Interviewer: The target is thioredoxin-like protein YusE from Bacillus subtilis: MKELQEHELDHIEDDVYLLYLYTPFCGTCQLASKMLTVVKEMLPDVAFYQNNVNYSPTFAKAYQIESVPCFLLFKGGKMVERGYAFHSVSYLYELIKQKSSSASHL

The starting antibody Fv is: VH: QVQLVQSGAEVKKPGASVKVSCKASGYTFTDYEINWVRQAPGQGLEWMGEISPNDGYTYYDEKFQGRVTMTRDTSISTAYMELSRLRSDDTAVYYCARPDDPDLISFAYWGQGTTVTVSS VL: DIQMTQSPSFLSASVGDRVTITCRASQSIKIFLAWYQQKPEKAPKRLIYKASTLDSGVPSRFSGSGSGTEFTLTISSLQPEDFATYYCQQVIKLPRTFGQGTKLEIK

Predicted starting complex, target first:
């Protein structure tokens, strides 16, 4: 996943993207990152980015990020999903697939 | 070295329940899902469901929904599969399995299997 | 649910033969398919994941190919230890589903 800095987070031009928020010393963040790397391969139409939230305090406050690991899913410039639970690759795949495509159906 | 060691064979009557254990060693138990797969005599493999050992989150195949319960005890690195209201067509070998890092989904490691026989 | 159909269900071949087993998915699974080998009285063993990636320690005579809905497992020169039942499994969606199996018998 491509690393973005805080000043880049409001310039993402992809229609559908996921932003993965982490810190380097978060024990569960390594597994979450591995899971999302597999999901990225499963969903090539969704752009995947990551950000070290320690260096994004303005963003974290604005979006009320409560803990890491966290993902935010955006479609058409609006957040359509937020998740703190990284149960499995299968769970994440189904959730992200559903939320990235369901608004386009309706 | 990764090992999944299952509990021993069980003989049950119709209507009873069975609880199969799968003790993991050689890795961080909470890093990988435990999957349960069964195989009736002379038949193919049938996926039953999965459990995330980290938080206990489960997904069951609809065929088993309402009869299967998957749990874990992280203090002893052990997953459990309980099947209730047993009937003769539940006679099978029950396997636990887990993925590995390359794809995190397909099953790199398997337990030895637990034979469950359901007969009157 | 995604149905996985293997063919043939039974195959008899001689040592040294090239053997091909096919697996068809009822909808696209992209490359998210695994192949397993199971010998009598033993747990399955993964041979291939992501359709074509050979698992560690698996002999190079095994290969996988395909994407989308049609997949192939090939054994380039059959050995006596290759008699077994082979299963494909899709791993893109829940519930996970296996093919019905292909029993390979050595003449």
């Amino acid at each position: 996943m491509k690393e973005l800095q805080e000043h880049e987070l409001d310039h993402i031009e992809d229609d559908v993207y996921l932003l993965y928020l982490y810190t380097p010393f978060c024990g569960t963040c390594q597994l979450a990152s591995k899971m999302l790397t597999v999901v990225k391969e499963m969903l090539p139409d969704v752009a995947f980015y990551q950000n070290n939230v320690n260096y994004s305090p303005t963003f974290a406050k604005a979006y009320q990020i409560e803990s890491v690991p966290c993902f935010l899913l955006f479609k058409g410039g609006k957040m359509v999903e937020r998740g703190y639970a990284f149960h499995s690759v299968s769970y994440l795949y189904e959730l992200i697939k559903q939320k990235s495509s369901s608004a386009s159906h309706l | 070295q990764v090992q999944l060691v299952q509990s021993g064979a069980e003989v049950k009557k119709p209507g009873a329940s069975v609880k199969v254990s799968c003790k993991a060693s050689g890795y961080t138990f909470t890093d990988y899902e435990i999957n349960w797969v069964r195989q009736a005599p002379g038949q193919g493999l049938e996926w039953m469901g999965e459990i995330s050992p980290n938080d206990g989150y489960t997904y069951y195949d609809e065929k088993f929904q309402g009869r299967v319960t998957m749990t874990r005890d992280t203090s002893i690195s052990t997953a459990y599969m309980e099947l209730s209201r047993l009937r003769s067509d539940d006679t099978a070998v029950y396997y636990c399995a887990r993925p590995d890092d390359p794809d995190l989904i397909s099953f790199a490691y398997w337990g030895q299997g637990t034979t469950v026989t359901v007969s009157s | 649910d995604i149905q996985m159909t293997q063919s043939p269900s039974f195959l008899s071949a001689s040592v040294g033969d090239r053997v091909t087993i096919t697996c068809r998915a009822s909808q696209s699974i992209k490359i998210f398919l695994a192949w397993y080998q199971q010998k009598p009285e033993k747990a399955p063993k993964r041979l291939i994941y992501k359709a074509s990636t050979l698992d560690s320690g698996v002999p190079s005579r095994f290969s996988g190919s395909g994407s989308g809905t049609e997949f192939t497992l090939t054994i380039s020169s059959l050995q006596p230890e290759d008699f077994a039942t082979y299963y494909c499994q899709q791993v893109i969606k829940l519930p996970r589903t296996f093919g019905q199996g292909t029993k390979l018998e050595i003449k």

Designer: All structures and binding changes here are computed predictions, not measurements.

Interviewer: Numbering sequentially along the heavy (H:) and light (L:) chains, the first step is I to F at position L:92, which rests against target Y93. What happens to binding?

Designer: It is predicted to go down. The ring still meets Y93. Elsewhere, L:L94 gains a backbone hydrogen bond to target E94, while H:L104 loses target M35. The ring may be too bulky here, and the start remains the running best.

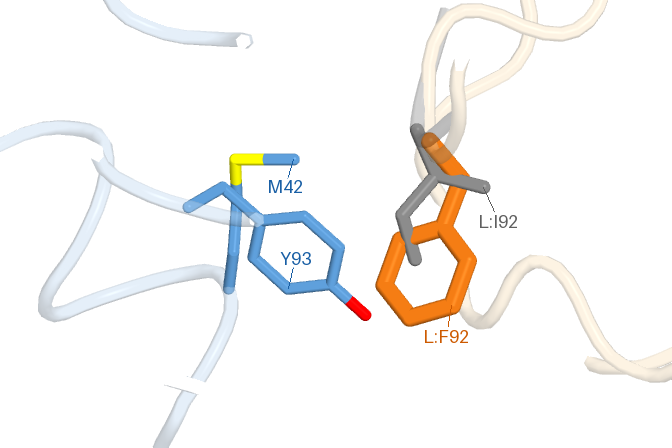
I to F at L:92 near target M42 and Y93, with the old side chain gray, the new one orange and target residues blue. These views use one predicted model apiece and draw its polar contacts as dashes; the text follows the consensus of the predictions, so the two can differ.

Interviewer: H:Y57 lies against target H87 and Y91. Is Y to Q at position H:57 deleterious to binding?

Designer: Yes, deleterious in the prediction, so tyrosine stays. Glutamine keeps H87 but loses Y91. Although H:Y59 picks up Y91, that apparently cannot replace the original ring's packing.

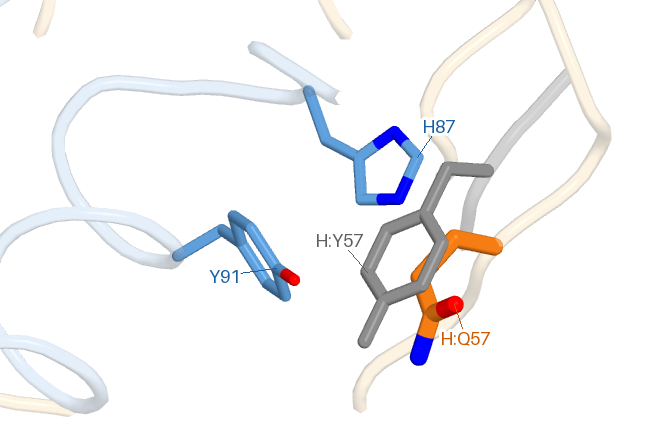
Y to Q at H:57, with target H87 and Y91.

Interviewer: L:L94 touches target S90. Does L to N at position L:94 leave the target bound more firmly?

Designer: Yes, more firmly, as modelled, and the substitution is carried forward. Asparagine hydrogen-bonds to S90, so an amide probably suits that small polar residue better than a hydrocarbon does.

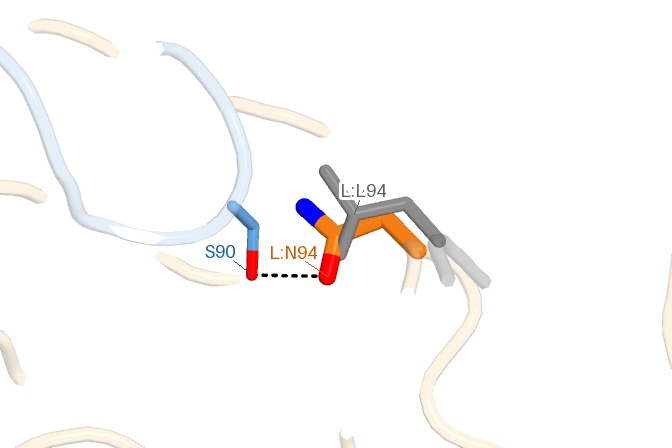
L to N at L:94, with target S90.

Interviewer: H:I105 contacts target V89. With I to L at position H:105, is binding tightened or loosened?

Designer: Tightened, by the look of the prediction, so this joins the running best. Leucine keeps V89 and also reaches target M42. Branching farther from the backbone seems to let it bridge these hydrophobic helix residues.

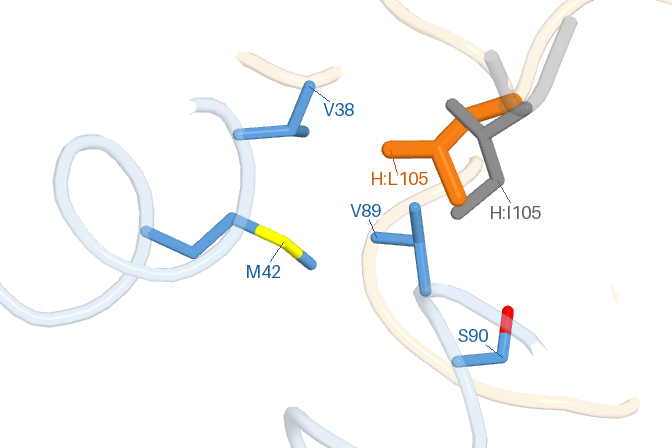
I to L at H:105, with target V38, M42, V89 and S90.

Interviewer: Back to the tyrosine on target H87 and Y91. True or false: Y to F at position H:57 binds less tightly than the running best.

Designer: False; predicted binding is roughly equal, and tyrosine stays. Phenylalanine holds both contacts, suggesting that the hydroxyl matters little. Nearby, target S88 loses its hydrogen bond with H:E50 and gains contact with H:E33.

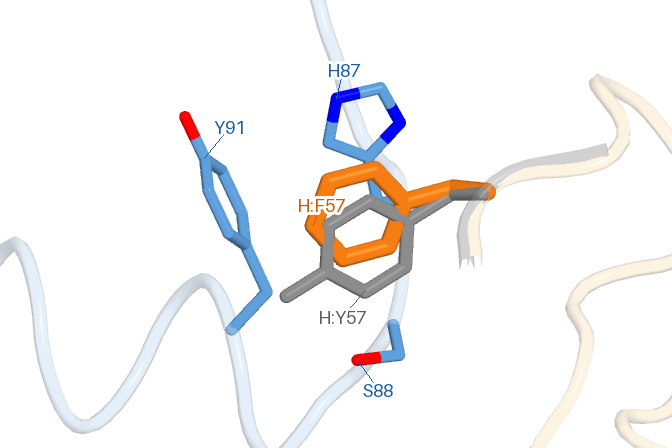
Y to F at H:57, with target H87, S88 and Y91.

Interviewer: H:L105 spans target M42 and V89. With L to M at position H:105, would the antibody lose grip?

Designer: Yes, its computed grip loosens slightly, so leucine remains. Methionine keeps both partners and adds target S90, so the contacts don't explain the drop. Holding a more flexible side chain still may carry a cost.

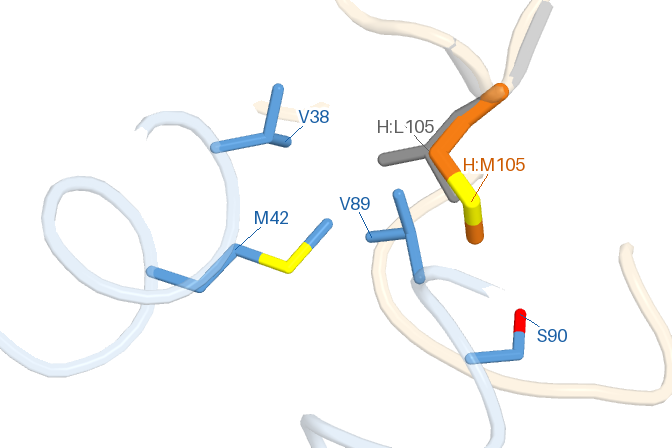
L to M at H:105, with target V38, M42, V89 and S90.

Interviewer: H:N54 has no consistent contact with the target. What happens to binding with N to L at position H:54?

Designer: It is expected to go up slightly, giving a new running best. Leucine settles against target T28, while H:E33 gains contact with target S88 and a hydrogen bond to the backbone of target V89. The added nonpolar packing plausibly helps.

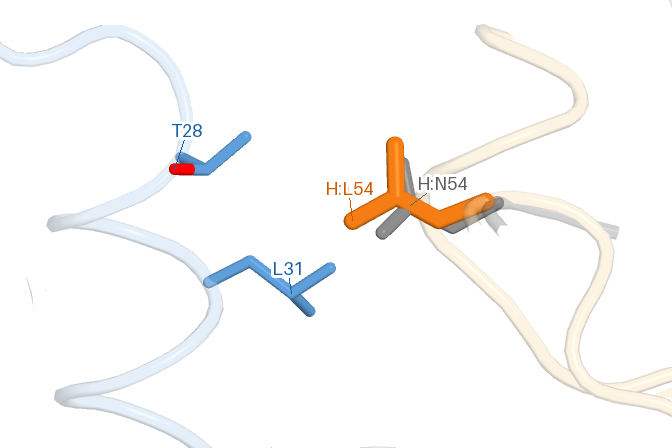
N to L at H:54, with target T28 and L31.

Interviewer: L:K30 hydrogen-bonds to the backbone of target M42. Is K to Q at position L:30 deleterious?

Designer: No, it is predicted to be neutral, and lysine stays. Glutamine makes the same bond, which suggests that a long hydrogen-bond donor suffices without the charge.

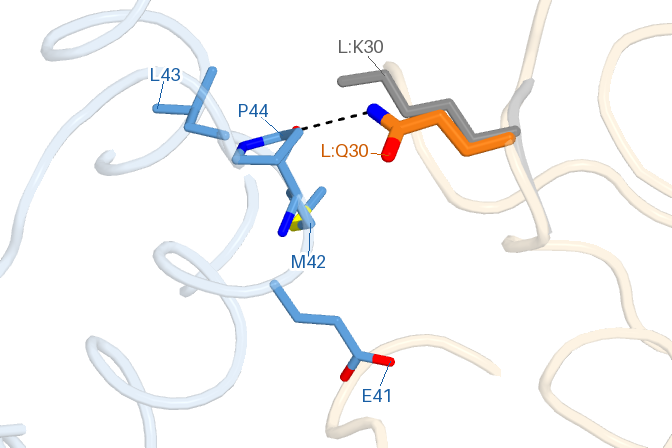
K to Q at L:30, with target E41, M42, L43 and P44.

Interviewer: L:K93 only grazes target E94. I'm curious whether K to N at position L:93 holds the target more firmly.

Designer: No, about as firmly in the prediction, so the running best stands. Asparagine merely brushes target Y93, E94 and K97. Neither side chain appears to contribute much.

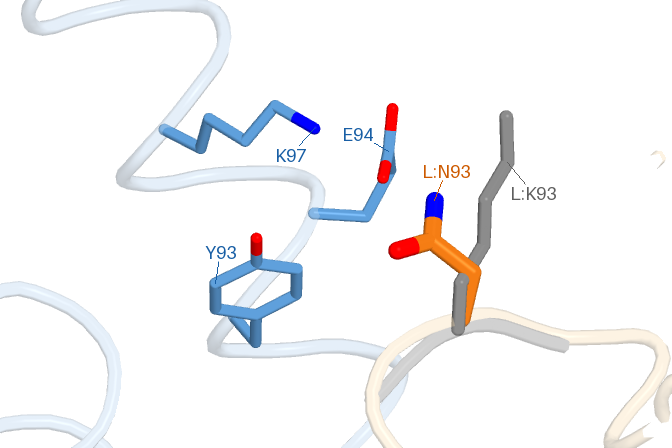
K to N at L:93, with target Y93, E94 and K97.

Interviewer: Take that same lysine, at the edge of target E94. With K to R at position L:93, is binding tightened or loosened?

Designer: Seemingly neither, as computed, and lysine is retained. Arginine lies against E94 and forms a salt bridge with it. The cost of stripping water from both charges may cancel the attraction.

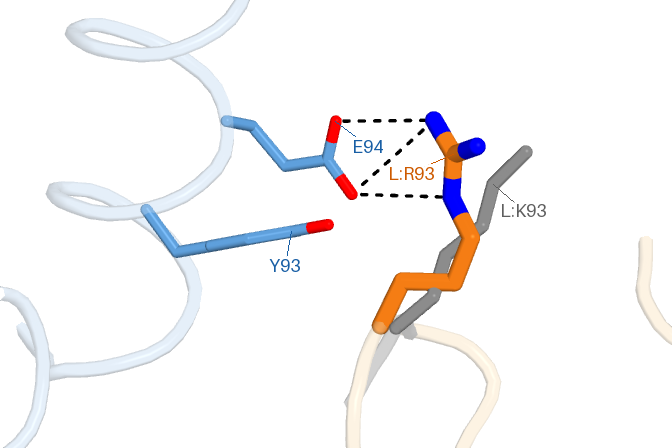
K to R at L:93, with target Y93 and E94.

Interviewer: L:I92 leans on target Y93. True or false: I to L at position L:92 weakens binding.

Designer: False; modelled binding is about equal, so isoleucine stays. Leucine keeps Y93 and adds target M42, but H:L104 loses target M35 and H:E33 loses its bond to target V89. These changes may offset each other.

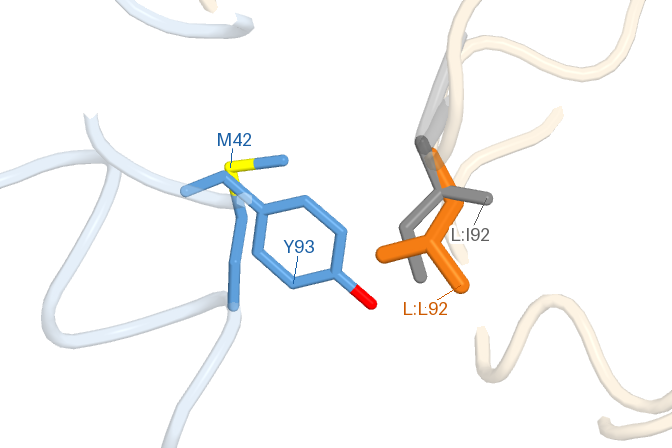
I to L at L:92, with target M42 and Y93.

Interviewer: H:S52 hydrogen-bonds to the backbone of target H87. If the next step is S to Y at position H:52, does the antibody lose grip?

Designer: Yes, its predicted grip loosens, and serine is kept. Tyrosine touches target L31, M35 and H87 but gives up the backbone bond. H:E33 also loses target S88 and V89, and H:L104 loses M35. The large ring probably disturbs its neighbours more than its own packing repays.

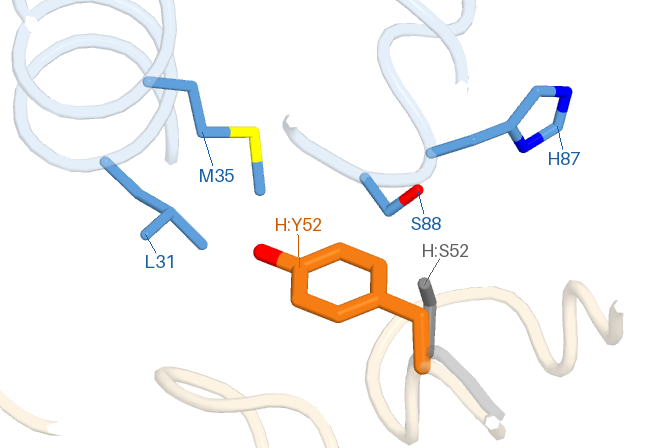
S to Y at H:52, with target L31, M35, H87 and S88.

Interviewer: H:L104 nestles among target K34, M35, V38 and V89. What happens to binding with L to M at position H:104?

Designer: It is expected to stay put, so leucine remains. Methionine touches the same residues, and this largely nonpolar patch seems to accept either shape.

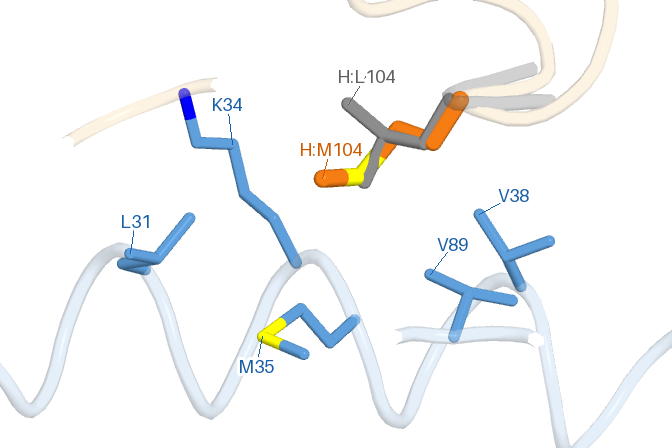
L to M at H:104, with target L31, K34, M35, V38 and V89.

Interviewer: H:Y57 still covers target H87 and Y91. Is Y to S at position H:57 deleterious?

Designer: Yes, the predicted loss is large, and tyrosine stays. Serine touches H87 and hydrogen-bonds to it, but no longer reaches Y91. H:E33 and H:D55 also lose contacts, while H:S52 and H:P53 gain some. Taken with glutamine and phenylalanine, this points to a need for an aromatic ring spanning both target residues.

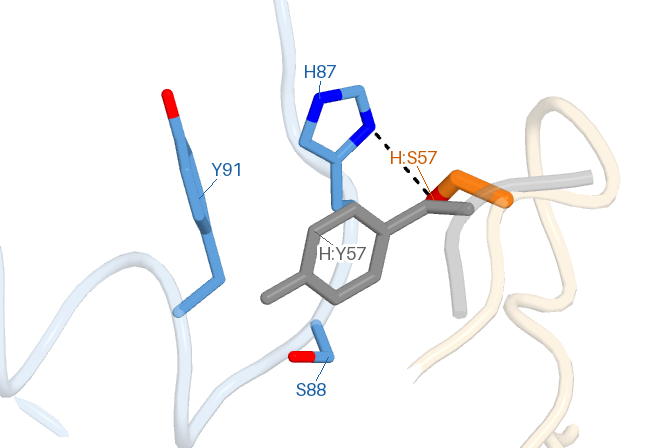
Y to S at H:57, with target H87, S88 and Y91.

Interviewer: L:K30 still bonds to the backbone of target M42. Does K to V at position L:30 leave the target bound more firmly?

Designer: No, less firmly, as modelled, so the substitution is dropped. Valine only skims M42, and its side chain cannot donate a hydrogen bond. Since glutamine is tolerated, the lost bond is a likelier cause than the lost charge.

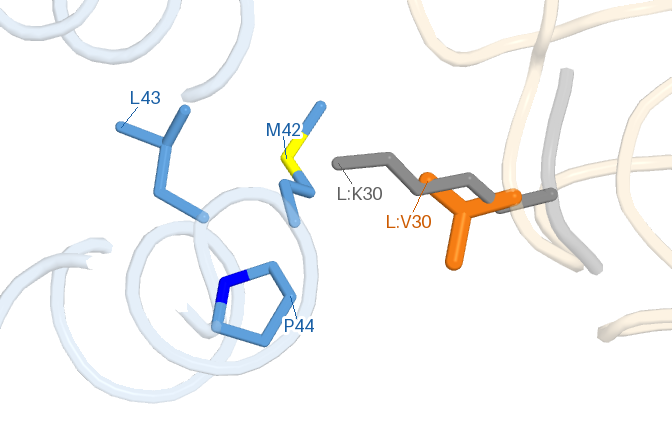
K to V at L:30, with target M42, L43 and P44.

Interviewer: Which design is best overall?

Designer: The one carrying L to N at position L:94, I to L at position H:105 and N to L at position H:54. It is predicted to bind far better than the start, with a confidently modelled interface: VH: QVQLVQSGAEVKKPGASVKVSCKASGYTFTDYEINWVRQAPGQGLEWMGEISPLDGYTYYDEKFQGRVTMTRDTSISTAYMELSRLRSDDTAVYYCARPDDPDLLSFAYWGQGTTVTVSS VL: DIQMTQSPSFLSASVGDRVTITCRASQSIKIFLAWYQQKPEKAPKRLIYKASTLDSGVPSRFSGSGSGTEFTLTISSLQPEDFATYYCQQVIKNPRTFGQGTKLEIK

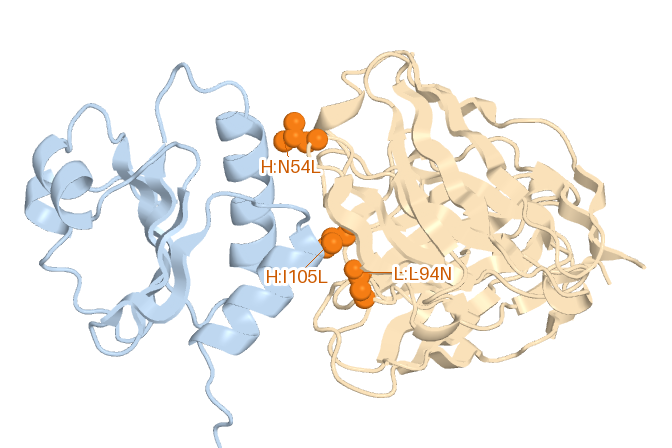
The whole final complex, with the target pale blue, the binder pale orange and side chains that differ from the start as orange spheres.

Interviewer: What does this target want from a binder?

Designer: The predictions favor aliphatic packing on the target's helices: leucine or methionine at H:104 against M35, V38 and V89, leucine at H:105 bridging M42 and V89, and isoleucine or leucine at L:92 on Y93. Leucine at H:54 adds a little at target T28. They strongly favor an aromatic ring at H:57, across target H87 and Y91.

They also favor well-placed hydrogen bonds: asparagine at L:94 for target S90, serine at H:52 for the backbone of target H87, and lysine or glutamine at L:30 for the backbone of target M42. Salt bridges from H:D101 to target K34 and L:K50 to target E41 persist, though no step tests them, and L:93 tolerates lysine, arginine or asparagine.

They argue against bulky rings at H:52 or L:92, removing the ring at H:57, losing the donor at L:30 and, mildly, methionine at H:105. Extra contacts alone do not reliably improve predicted binding.